# Mutating a nanobody against a TonB C-terminal domain

The target is a TonB C-terminal domain-containing protein from bacteria of the Telluria group. The nanobody's site lies along a β-strand and its neighbouring loops, which offer backbone hydrogen bonds, hydrophobic side chains and several charges.

Target sequence: MKQLCTAAVLATLTACAHAGSSEPAQRPVVEFSSCAKPAWPQQDLAAGHTGTVTLAFTVDEHGAVKDSSIVKSSGHPALDEAARSGIAKCRFKNGPGETTLQYVWIQEHGK

Starting nanobody: EVQLVESGGGLVKPGGSLRLSCAASGFTFSVFMMAWFRQAPGKEREFVSAINNNGSTDYADSVKGRFTISRDNAKNSLYLQMNSLRAEDTAVYYCARLRSGHASTDDDDFGFWGQGTLVTVSS

A model of the two together, with the target as the first chain:
Amino acid sequence: MKQLCTAAVLATLTACAHAGSSEPAQRPVVEFSSCAKPAWPQQDLAAGHTGTVTLAFTVDEHGAVKDSSIVKSSGHPALDEAARSGIAKCRFKNGPGETTLQYVWIQEHGK
Amino acid sequence: EVQLVESGGGLVKPGGSLRLSCAASGFTFSVFMMAWFRQAPGKEREFVSAINNNGSTDYADSVKGRFTISRDNAKNSLYLQMNSLRAEDTAVYYCARLRSGHASTDDDDFGFWGQGTLVTVSS
């Protein structure tokens, strides 16, 4: 086919609807130097717990956290909360808005 | 074991460009913040740039606009594109991985380091 399968025309029409407004999305991101390191929860450290937690943050126009939540647990609630509360103290760039990020809890001392 | 191996350093004239690479192995590359640091002769090691697992980046003021950090998680590789090089960019450049956590620019928070690659900017 098919002259009728210039459905690329439909995709082109959709693209044309966006052609004059190419604004890259700027989501809030952590200012890397602004974070204090949260302490390892002691019971989790002693138990050898590890994991990656995914967190969501709502950030105001001043770069401060307004809201936070656990999107995906590390499997260990104390690790999740330590990461959430630690990152909540960081400053963010590109606010206001919402963003997600990962925090990695890993123990590599036993080498 | 964690290994980081830098390459791409060399001699380049002022205004020139170089691309540094860092091949990583021994860990799940895609979940860690990776960074470039540099150390000029007689100076302390300083932060150059970092890229997080979500693609967000930061740069030292002295390199902003001239250097671009990137990563390729499929190849376990970190890169630094260095443009408009100046004599003050002469240093050994190190690839580093964050120990644990989300983000930092403090070299004390980076526990794994490559051996470095020398960049010399000279006419």
């Amino acid at each position: 086919m098919k002259q009728l399968c210039t459905a690329a025309v439909l995709a082109t029409l959709t693209a044309c609807a966006h052609a004059g407004s190419s604004e890259p999305a700027q989501r809030p991101v952590v200012e890397f130097s602004s974070c204090a390191k949260p302490a390892w929860p002691q019971q989790d450290l002693a138990a050898g717990h590890t994991g990656t937690v995914t967190l969501a943050f709502t950030v105001d126009e001043h770069g401060a956290v307004k809201d936070s939540s656990i999107v995906k647990s590390s499997g260990h609630p104390a690790l999740d909360e330590a990461a959430r509360s630690g990152i909540a103290k960081c400053r963010f760039k590109n606010g206001p808005g919402e963003t997600t990020l990962q925090y990695v809890w890993i123990q590599e001392h036993g080498k | 074991e964690v290994q980081l191996v830098e390459s791409g350093g060399g001699l380049v004239k002022p205004g020139g460009s170089l691309r540094l690479s860092c091949a990583a192995s021994g860990f799940t590359f895609s979940v860690f913040m990776m960074a470039w640091f540099r150390q000029a002769p007689g100076k302390e090691r300083e932060f150059v740039s970092a890229i997080n697992n979500n693609g967000s980046t930061d740069y030292a003021d002295s390199v902003k606009g001239r250097f671009t950090i990137s990563r390729d998680n499929a190849k376990n590789s970190l890169y630094l594109q260095m443009n408009s090089l100046r004599a003050e960019d002469t240093a050994v450049y190190y690839c580093a991985r964050l120990r644990s956590g989300h983000a930092s620019t403090d070299d004390d928070d980076f526990g794994f380091w490559g051996q470095g690659t020398l960049v010399t900017v000279s006419s």

All structures and binding effects here are computed, so treat them as plausible estimates rather than measurements. Residues are numbered sequentially along each chain, not by an antibody scheme.

In the starting model, the binder's CDR3 runs along the strand at target Q102 to V104, while binder M33, A50, D58, A103 and T105 gather around target F32. Each variant is made from, and compared with, the best design so far, called the parent.

## D58→E and D107→P

What happens with a longer acid in CDR2 and a proline in CDR3?

Prediction: The variant binds more weakly. In the parent, binder D58 rests against target F32 and pairs with target K93, while binder D107 has no stable partner. The variant cannot be placed reliably, so contacts cannot tell us which mutation costs more.

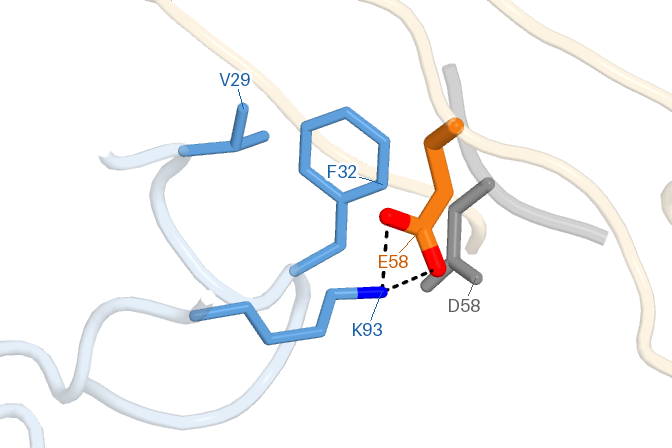
Binder D58→E near target V29, F32 and K93, with the old side chain gray, the new one orange and target residues blue. Throughout, dashed lines are the polar contacts of just the one model drawn; some don't hold up in repeat predictions, and the text doesn't count them.

## S100→G and D107→P

What if that proline comes with a glycine in CDR3 instead?

Prediction: A gain, and both mutations enter the parent. Binder S100 hydrogen-bonds to the backbone of target V104 and I106, which G100 only grazes. Binder position 107 still lacks a steady contact, but binder N52 now meets target F32. The loop may settle differently, though neither mutation can take sole credit.

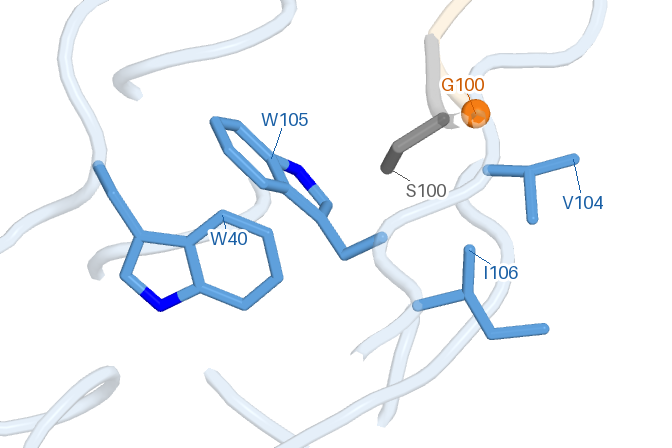
Binder S100→G beside target W40, V104, W105 and I106.

## V31→T and G101→M

How do a threonine in CDR1 and a methionine in CDR3 fare?

Prediction: Affinity is expected to be far lower, with no dependable pose. Binder V31 only brushes target Q102 and V104, but binder G101 bonds backbone to backbone with target V104. A side chain there may obstruct that close approach, although the two mutations are not separated.

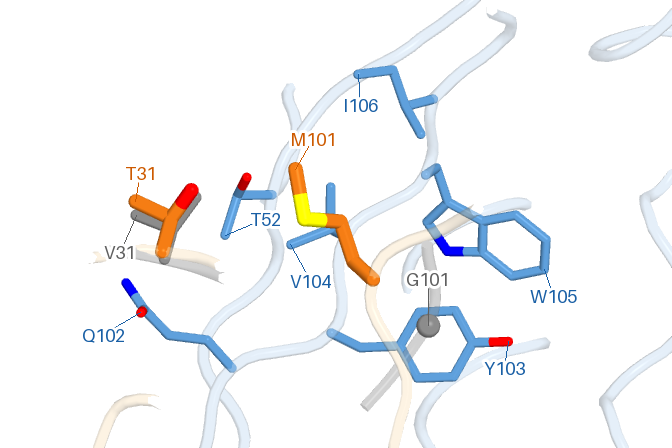
Binder G101→M and V31→T laid onto the parent's pose, near target T52 and Q102 through I106.

## A103→G

Does a single methyl group in CDR3 matter?

Prediction: Without it, the nanobody is expected to bind more weakly. Binder A103 sits against target F32, which glycine scarcely reaches. Binder A50, N52 and D58 also lose that ring, although binder H102 picks up target F32 and I87. The methyl probably helps seat the ring among its neighbours.

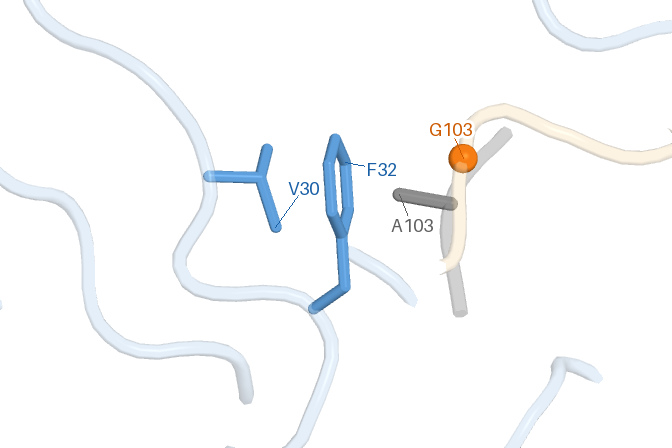
Binder A103→G beside target V30 and F32.

## S56→F

What does an aromatic ring do in place of this CDR2 serine?

Prediction: It brings a large loss. Binder S56 contacts target V29 and F32, and phenylalanine adds target V30 and E31. Binder H102 gains target I87 but loses its hydrogen bond to the target Q102 backbone, and binder N52 leaves target F32. The added bulk seems to displace useful interactions.

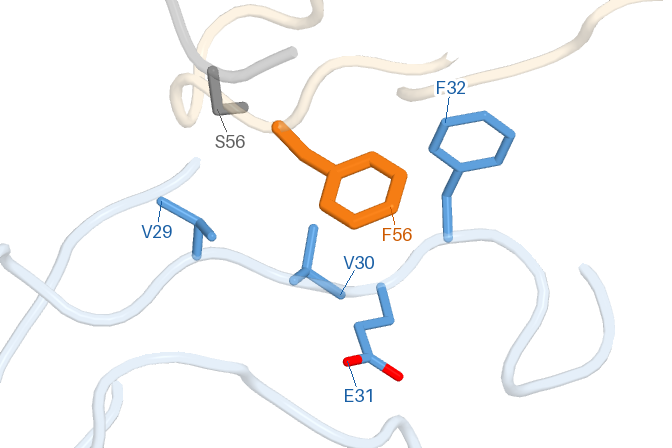
Binder S56→F with target V29, V30, E31 and F32.

## T57→D, R97→Y and R99→K

Suppose CDR2 gains an acid while two CDR3 arginines are replaced?

Prediction: Binding is much weaker, and the modelled placement is uncertain. In the parent, the binder T57 backbone hydrogen-bonds to target K93, binder R97 forms a salt bridge with target E108, and binder R99 skims target I106 and E108. Tyrosine cannot supply that bridge, one plausible cause among three changes.

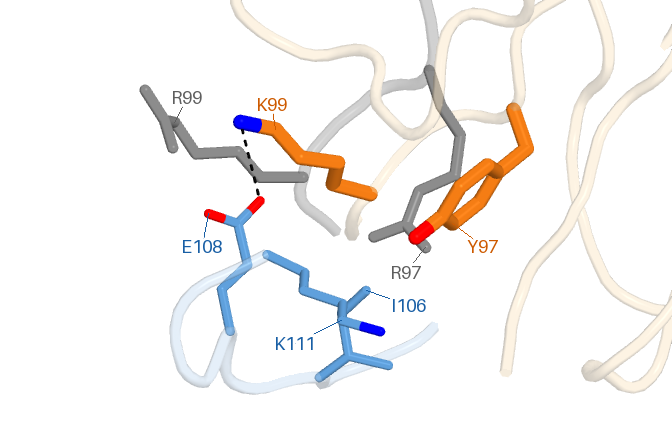
Binder R99→K and R97→Y near target I106, E108 and K111.

## R99→L and G101→R

What follows if arginine effectively moves two places along CDR3?

Prediction: A large loss follows, leaving no trustworthy pose. Binder R99 has only marginal contact with target I106 and E108, whereas binder G101 holds the backbone of target V104. Both variants that replace this glycine fare badly, which suggests little room there, though each carries another mutation.

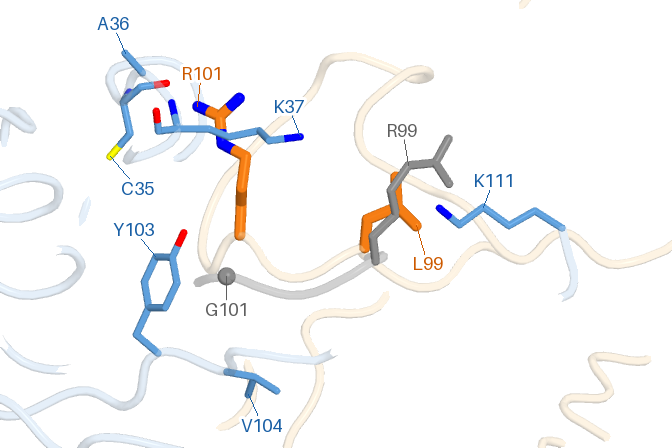
Binder G101→R and R99→L laid onto the parent's pose, near target residues including K37, Y103 and V104.

## I51→F

How does phenylalanine behave at a CDR2 position with little target contact?

Prediction: The variant binds far more weakly. Binder I51 hardly meets target F32, and the variant has no reliable placement, so contacts do not explain the result. This position usually faces a nanobody's core, where a ring might distort CDR2.

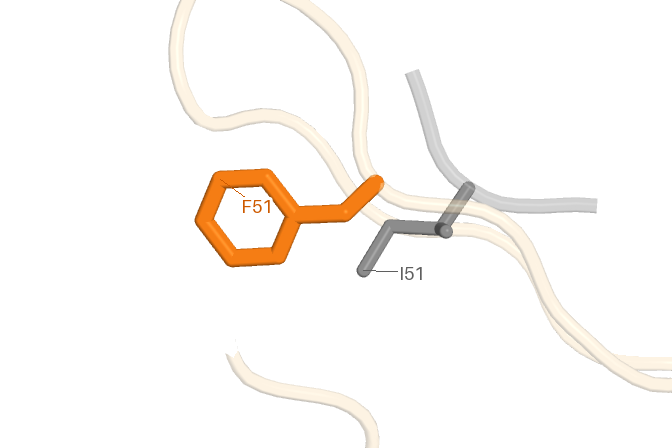
Binder I51→F, with no target residue close enough to be drawn.

## H102→Y and T105→I

What comes of a larger ring and a more hydrophobic side chain in CDR3?

Prediction: Computed affinity is lower. Like histidine, binder Y102 lies against target V30, L101 and Y103. It adds target I87 but drops the hydrogen bond to the target Q102 backbone, which now bonds to binder N53. Binder I105 also loses most of threonine's contact with target F32. Either loss could matter.

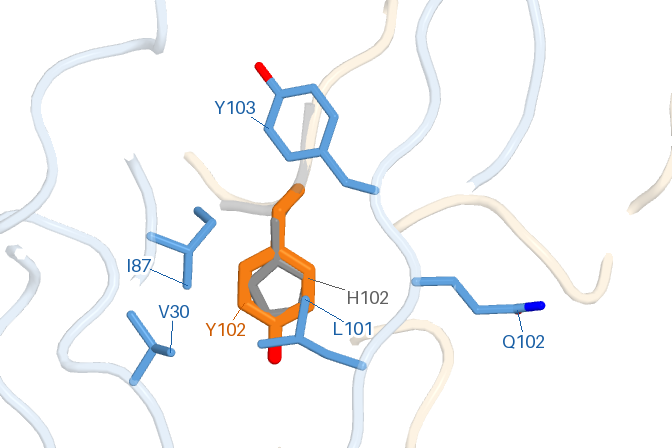
Binder H102→Y among target V30, I87, L101, Q102 and Y103.

## T105→D and D109→Q

What if a negative charge shifts within CDR3?

Prediction: Affinity falls sharply, and no pose is convincing. Binder T105 leans on target F32, and binder D109 makes a salt bridge with target K37. The mutations put a charge beside a hydrophobic ring and remove one beside a lysine, and both are plausibly costly.

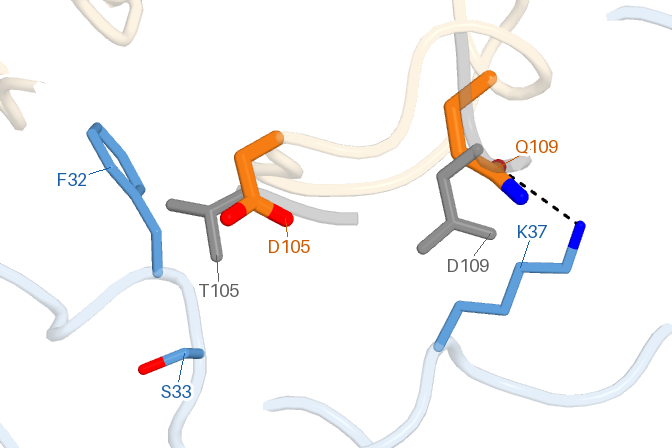
Binder D109→Q and T105→D near target F32, S33 and K37.

## N52→Y, T57→I and H102→L

How does the site respond when three polar residues become more hydrophobic?

Prediction: This variant is expected to bind much more weakly. In the parent, binder N52 touches target F32, the binder T57 backbone bonds to target K93, and binder H102 bonds to the target Q102 backbone. Leucine cannot make histidine's bond and tyrosine may crowd target F32, but without a credible pose these remain guesses.

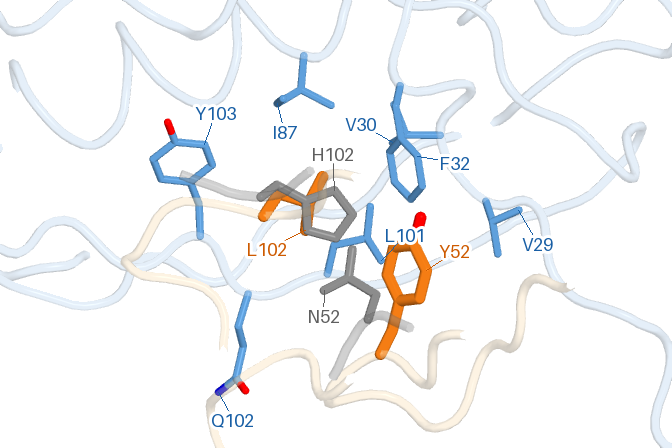
Binder H102→L and N52→Y near target residues including V30, F32, Q102 and Y103.

## N53→L and G100→A

And what about leucine in CDR2 with an extra methyl in CDR3?

Prediction: The loss is large, and the complex is poorly defined. Binder N53 hydrogen-bonds to target Q102, which a leucine side chain cannot do. Binder G100 only grazes target V104 and I106, so the contacts say little about alanine's share.

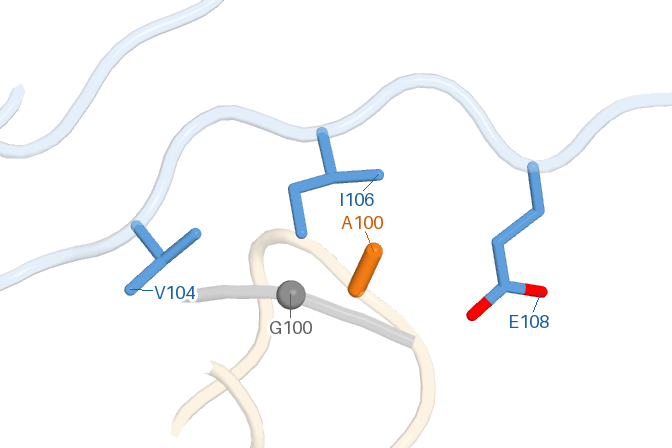
Binder G100→A near target V104, I106 and E108.

## F32→L

What happens when the binder's own F32, in CDR1, becomes leucine?

Prediction: The variant binds more tightly and becomes the parent. Both side chains rest on target V104, so that contact needs no aromatic ring. The only new contact puts binder R99 near the like charge of target K37, which hardly explains a gain. Leucine may simply fit more comfortably.

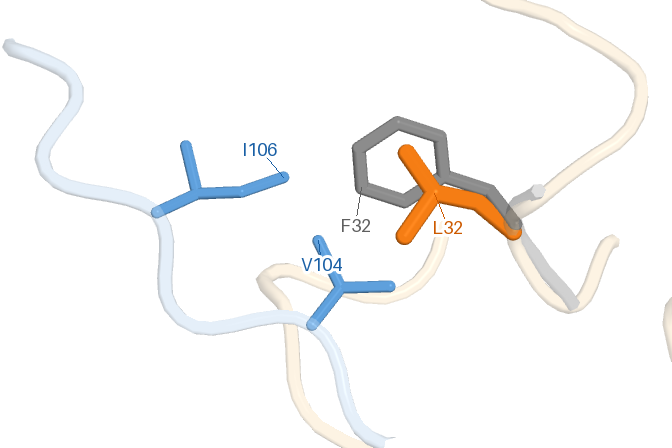
Binder F32→L beside target V104 and I106.

## N54→Q, G100→F and F112→R

What is the net effect of a longer amide, a new ring and a ring exchanged for arginine?

Prediction: Affinity is higher, and all three mutations are carried forward. In CDR2, binder Q54 trades asparagine's contact with target R27 for target L101 and a hydrogen bond to the target T100 backbone. In CDR3, binder F100 reaches target P38, W40 and W105, where glycine only skimmed target V104. Binder R112 stays against target E108, adding a salt bridge to it and a contact with target K111.

Elsewhere, binder D106 pairs with target K37 and binder R99 is no longer close to it, while binder S56 and H102 lose target V29 and V30, respectively. This variant alone cannot apportion the credit.

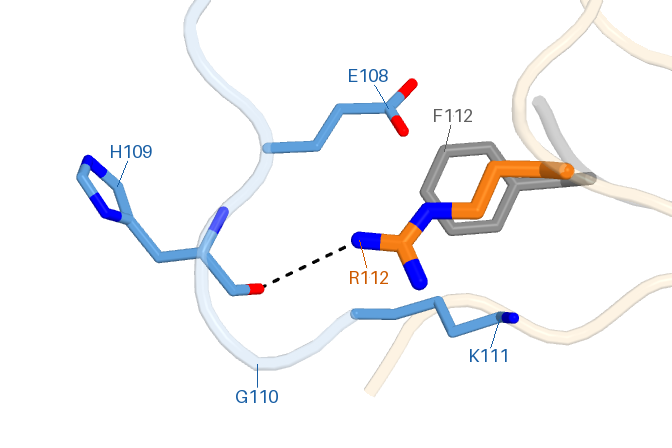
Binder F112→R beside target E108, H109, G110 and K111.

## F100→G

What if only position 100 returns to glycine?

Prediction: The variant binds more weakly. The binder gives up target P38, W40 and W105 for a light touch on target V104 and I106, and binder D106 loses its bridge to target K37. New hydrogen bonds from binder N53 and R112 do not appear to compensate. This isolates a benefit of F100, probably from covering the proline and tryptophan rings.

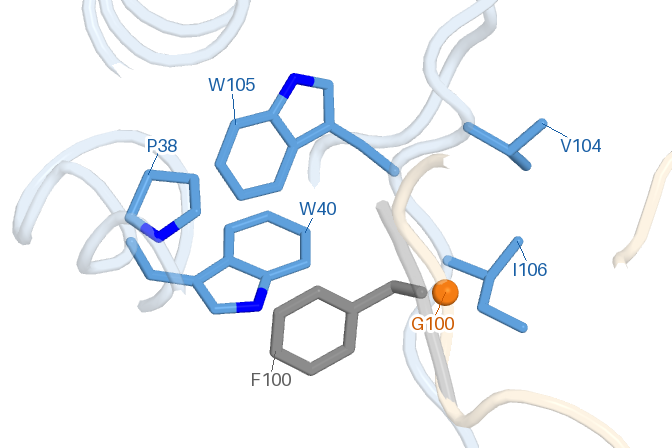
Binder F100→G with target P38, W40, V104, W105 and I106.

## N53→F and H102→F

How do two phenylalanines fare beside the target strand?

Prediction: They bring a large loss. Binder F53 lies on target L101 and Q102, where asparagine made little contact. Binder F102 keeps target L101 and Y103 and extends to target L55, A83, G86, I87 and C90, but lacks histidine's bond to the target Q102 backbone. Binder Q54 also leaves target L101. The missing hydrogen bond may outweigh the broader contact, though neither mutation is tested alone.

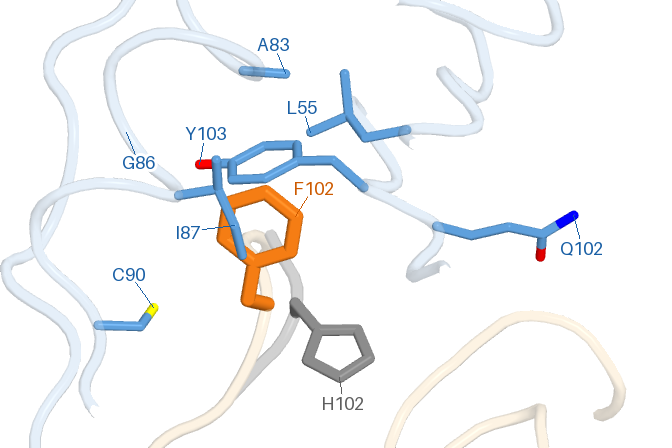
Binder H102→F among target L55, A83, G86, I87, C90, Q102 and Y103.

## Q54→N, D58→E and F100→G

What happens when glycine at 100 is combined with two conservative CDR2 changes?

Prediction: Computed affinity is far lower. Binder G100 again leaves target P38, W40 and W105 uncovered, and binder N54 lacks glutamine's bond to target T100. Binder E58 keeps target F32 and gains a salt bridge with target K93, but binder N52 loses target F32 and binder D106 loses target K37. Since the drop exceeds that of F100→G alone, the CDR2 changes probably contribute.

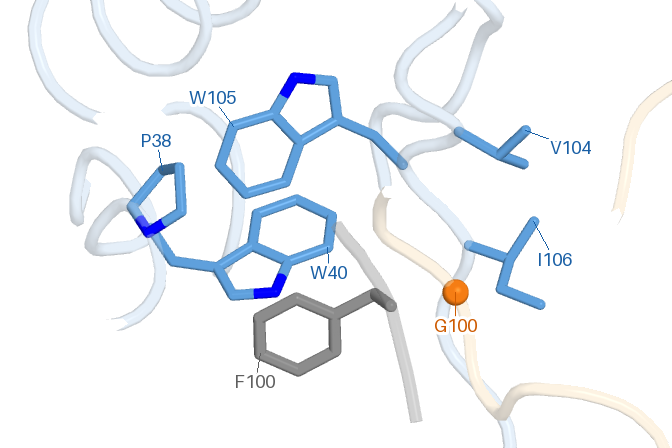
Binder F100→G near target P38, W40 and V104 through I106.

## Q54→N and R112→F

What if positions 54 and 112 revert while F100 stays?

Prediction: A gain, making this the parent. Binder N54 has no lasting contact, giving up target T100 and L101. Binder F112 still lies against target E108 and K111, without the salt bridge. Meanwhile, binder S56 and H102 regain target V29 and V30, and the binder T57 backbone bonds to target K93. The earlier triple mutation therefore seems to owe its predicted gain to F100.

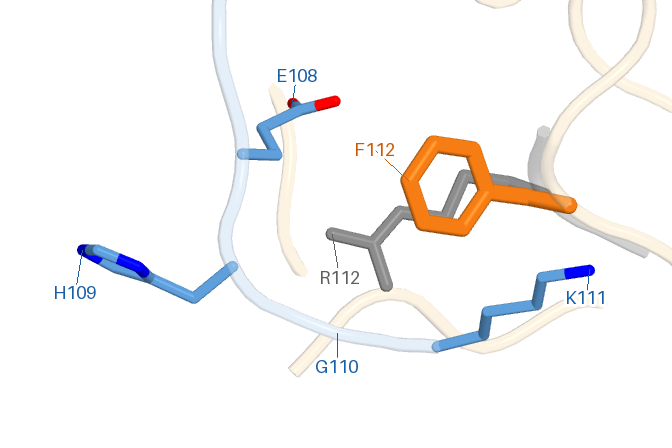
Binder R112→F beside target E108, H109, G110 and K111.

## A50→V

How does valine compare with alanine at the base of CDR2?

Prediction: The variant binds far more weakly and cannot be positioned with confidence. Binder A50 sits directly against target F32. A branched side chain probably takes up space that the ring needs.

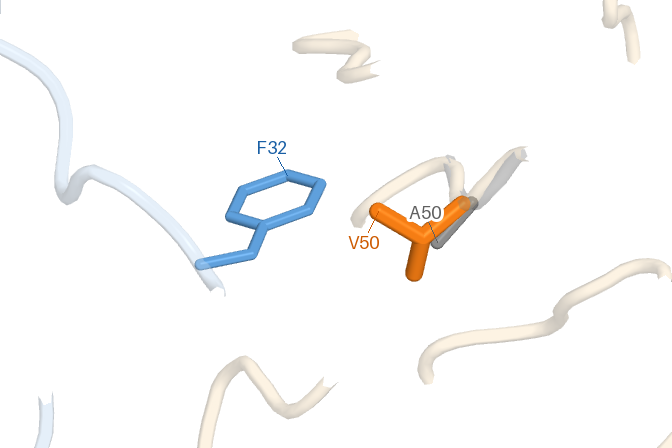
Binder A50→V laid onto the parent's pose, beside target F32.

## The best design and what the target favors

The best design comes from the Q54→N and R112→F variant. It differs from the start by F32→L, S100→F and D107→P, has a confidently modelled interface, and is predicted to bind far more tightly.

Final nanobody: EVQLVESGGGLVKPGGSLRLSCAASGFTFSVLMMAWFRQAPGKEREFVSAINNNGSTDYADSVKGRFTISRDNAKNSLYLQMNSLRAEDTAVYYCARLRFGHASTDPDDFGFWGQGTLVTVSS

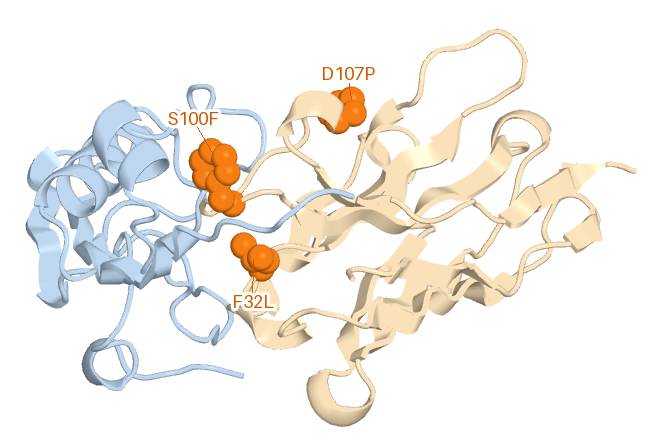
The final complex, with the target pale blue, the binder pale orange and side chains that differ from the start as orange spheres.

The predictions favor a close-fitting pocket for target F32, built from binder M33, A50, N52, D58, A103 and T105. Size appears critical here: alanine is preferred to valine at 50 and to glycine at 103. Nearby, phenylalanine is best avoided at binder positions 51 and 56.

Along the target strand, they favor binder G101 for backbone pairing with target V104, and binder H102 for combining hydrophobic contact with a hydrogen bond. Both preferences rest on variants with several mutations. Single mutations support an aromatic ring at binder position 100, over target P38, W40 and W105, and leucine at binder position 32, against target V104.

At the edges, the favored designs keep binder R97 opposite target E108 and binder D109 opposite target K37. Extra contacts or salt bridges do not by themselves raise predicted affinity. Added bulk is favored where it covers open hydrophobic surface while leaving the pocket and the strand's hydrogen bonds intact.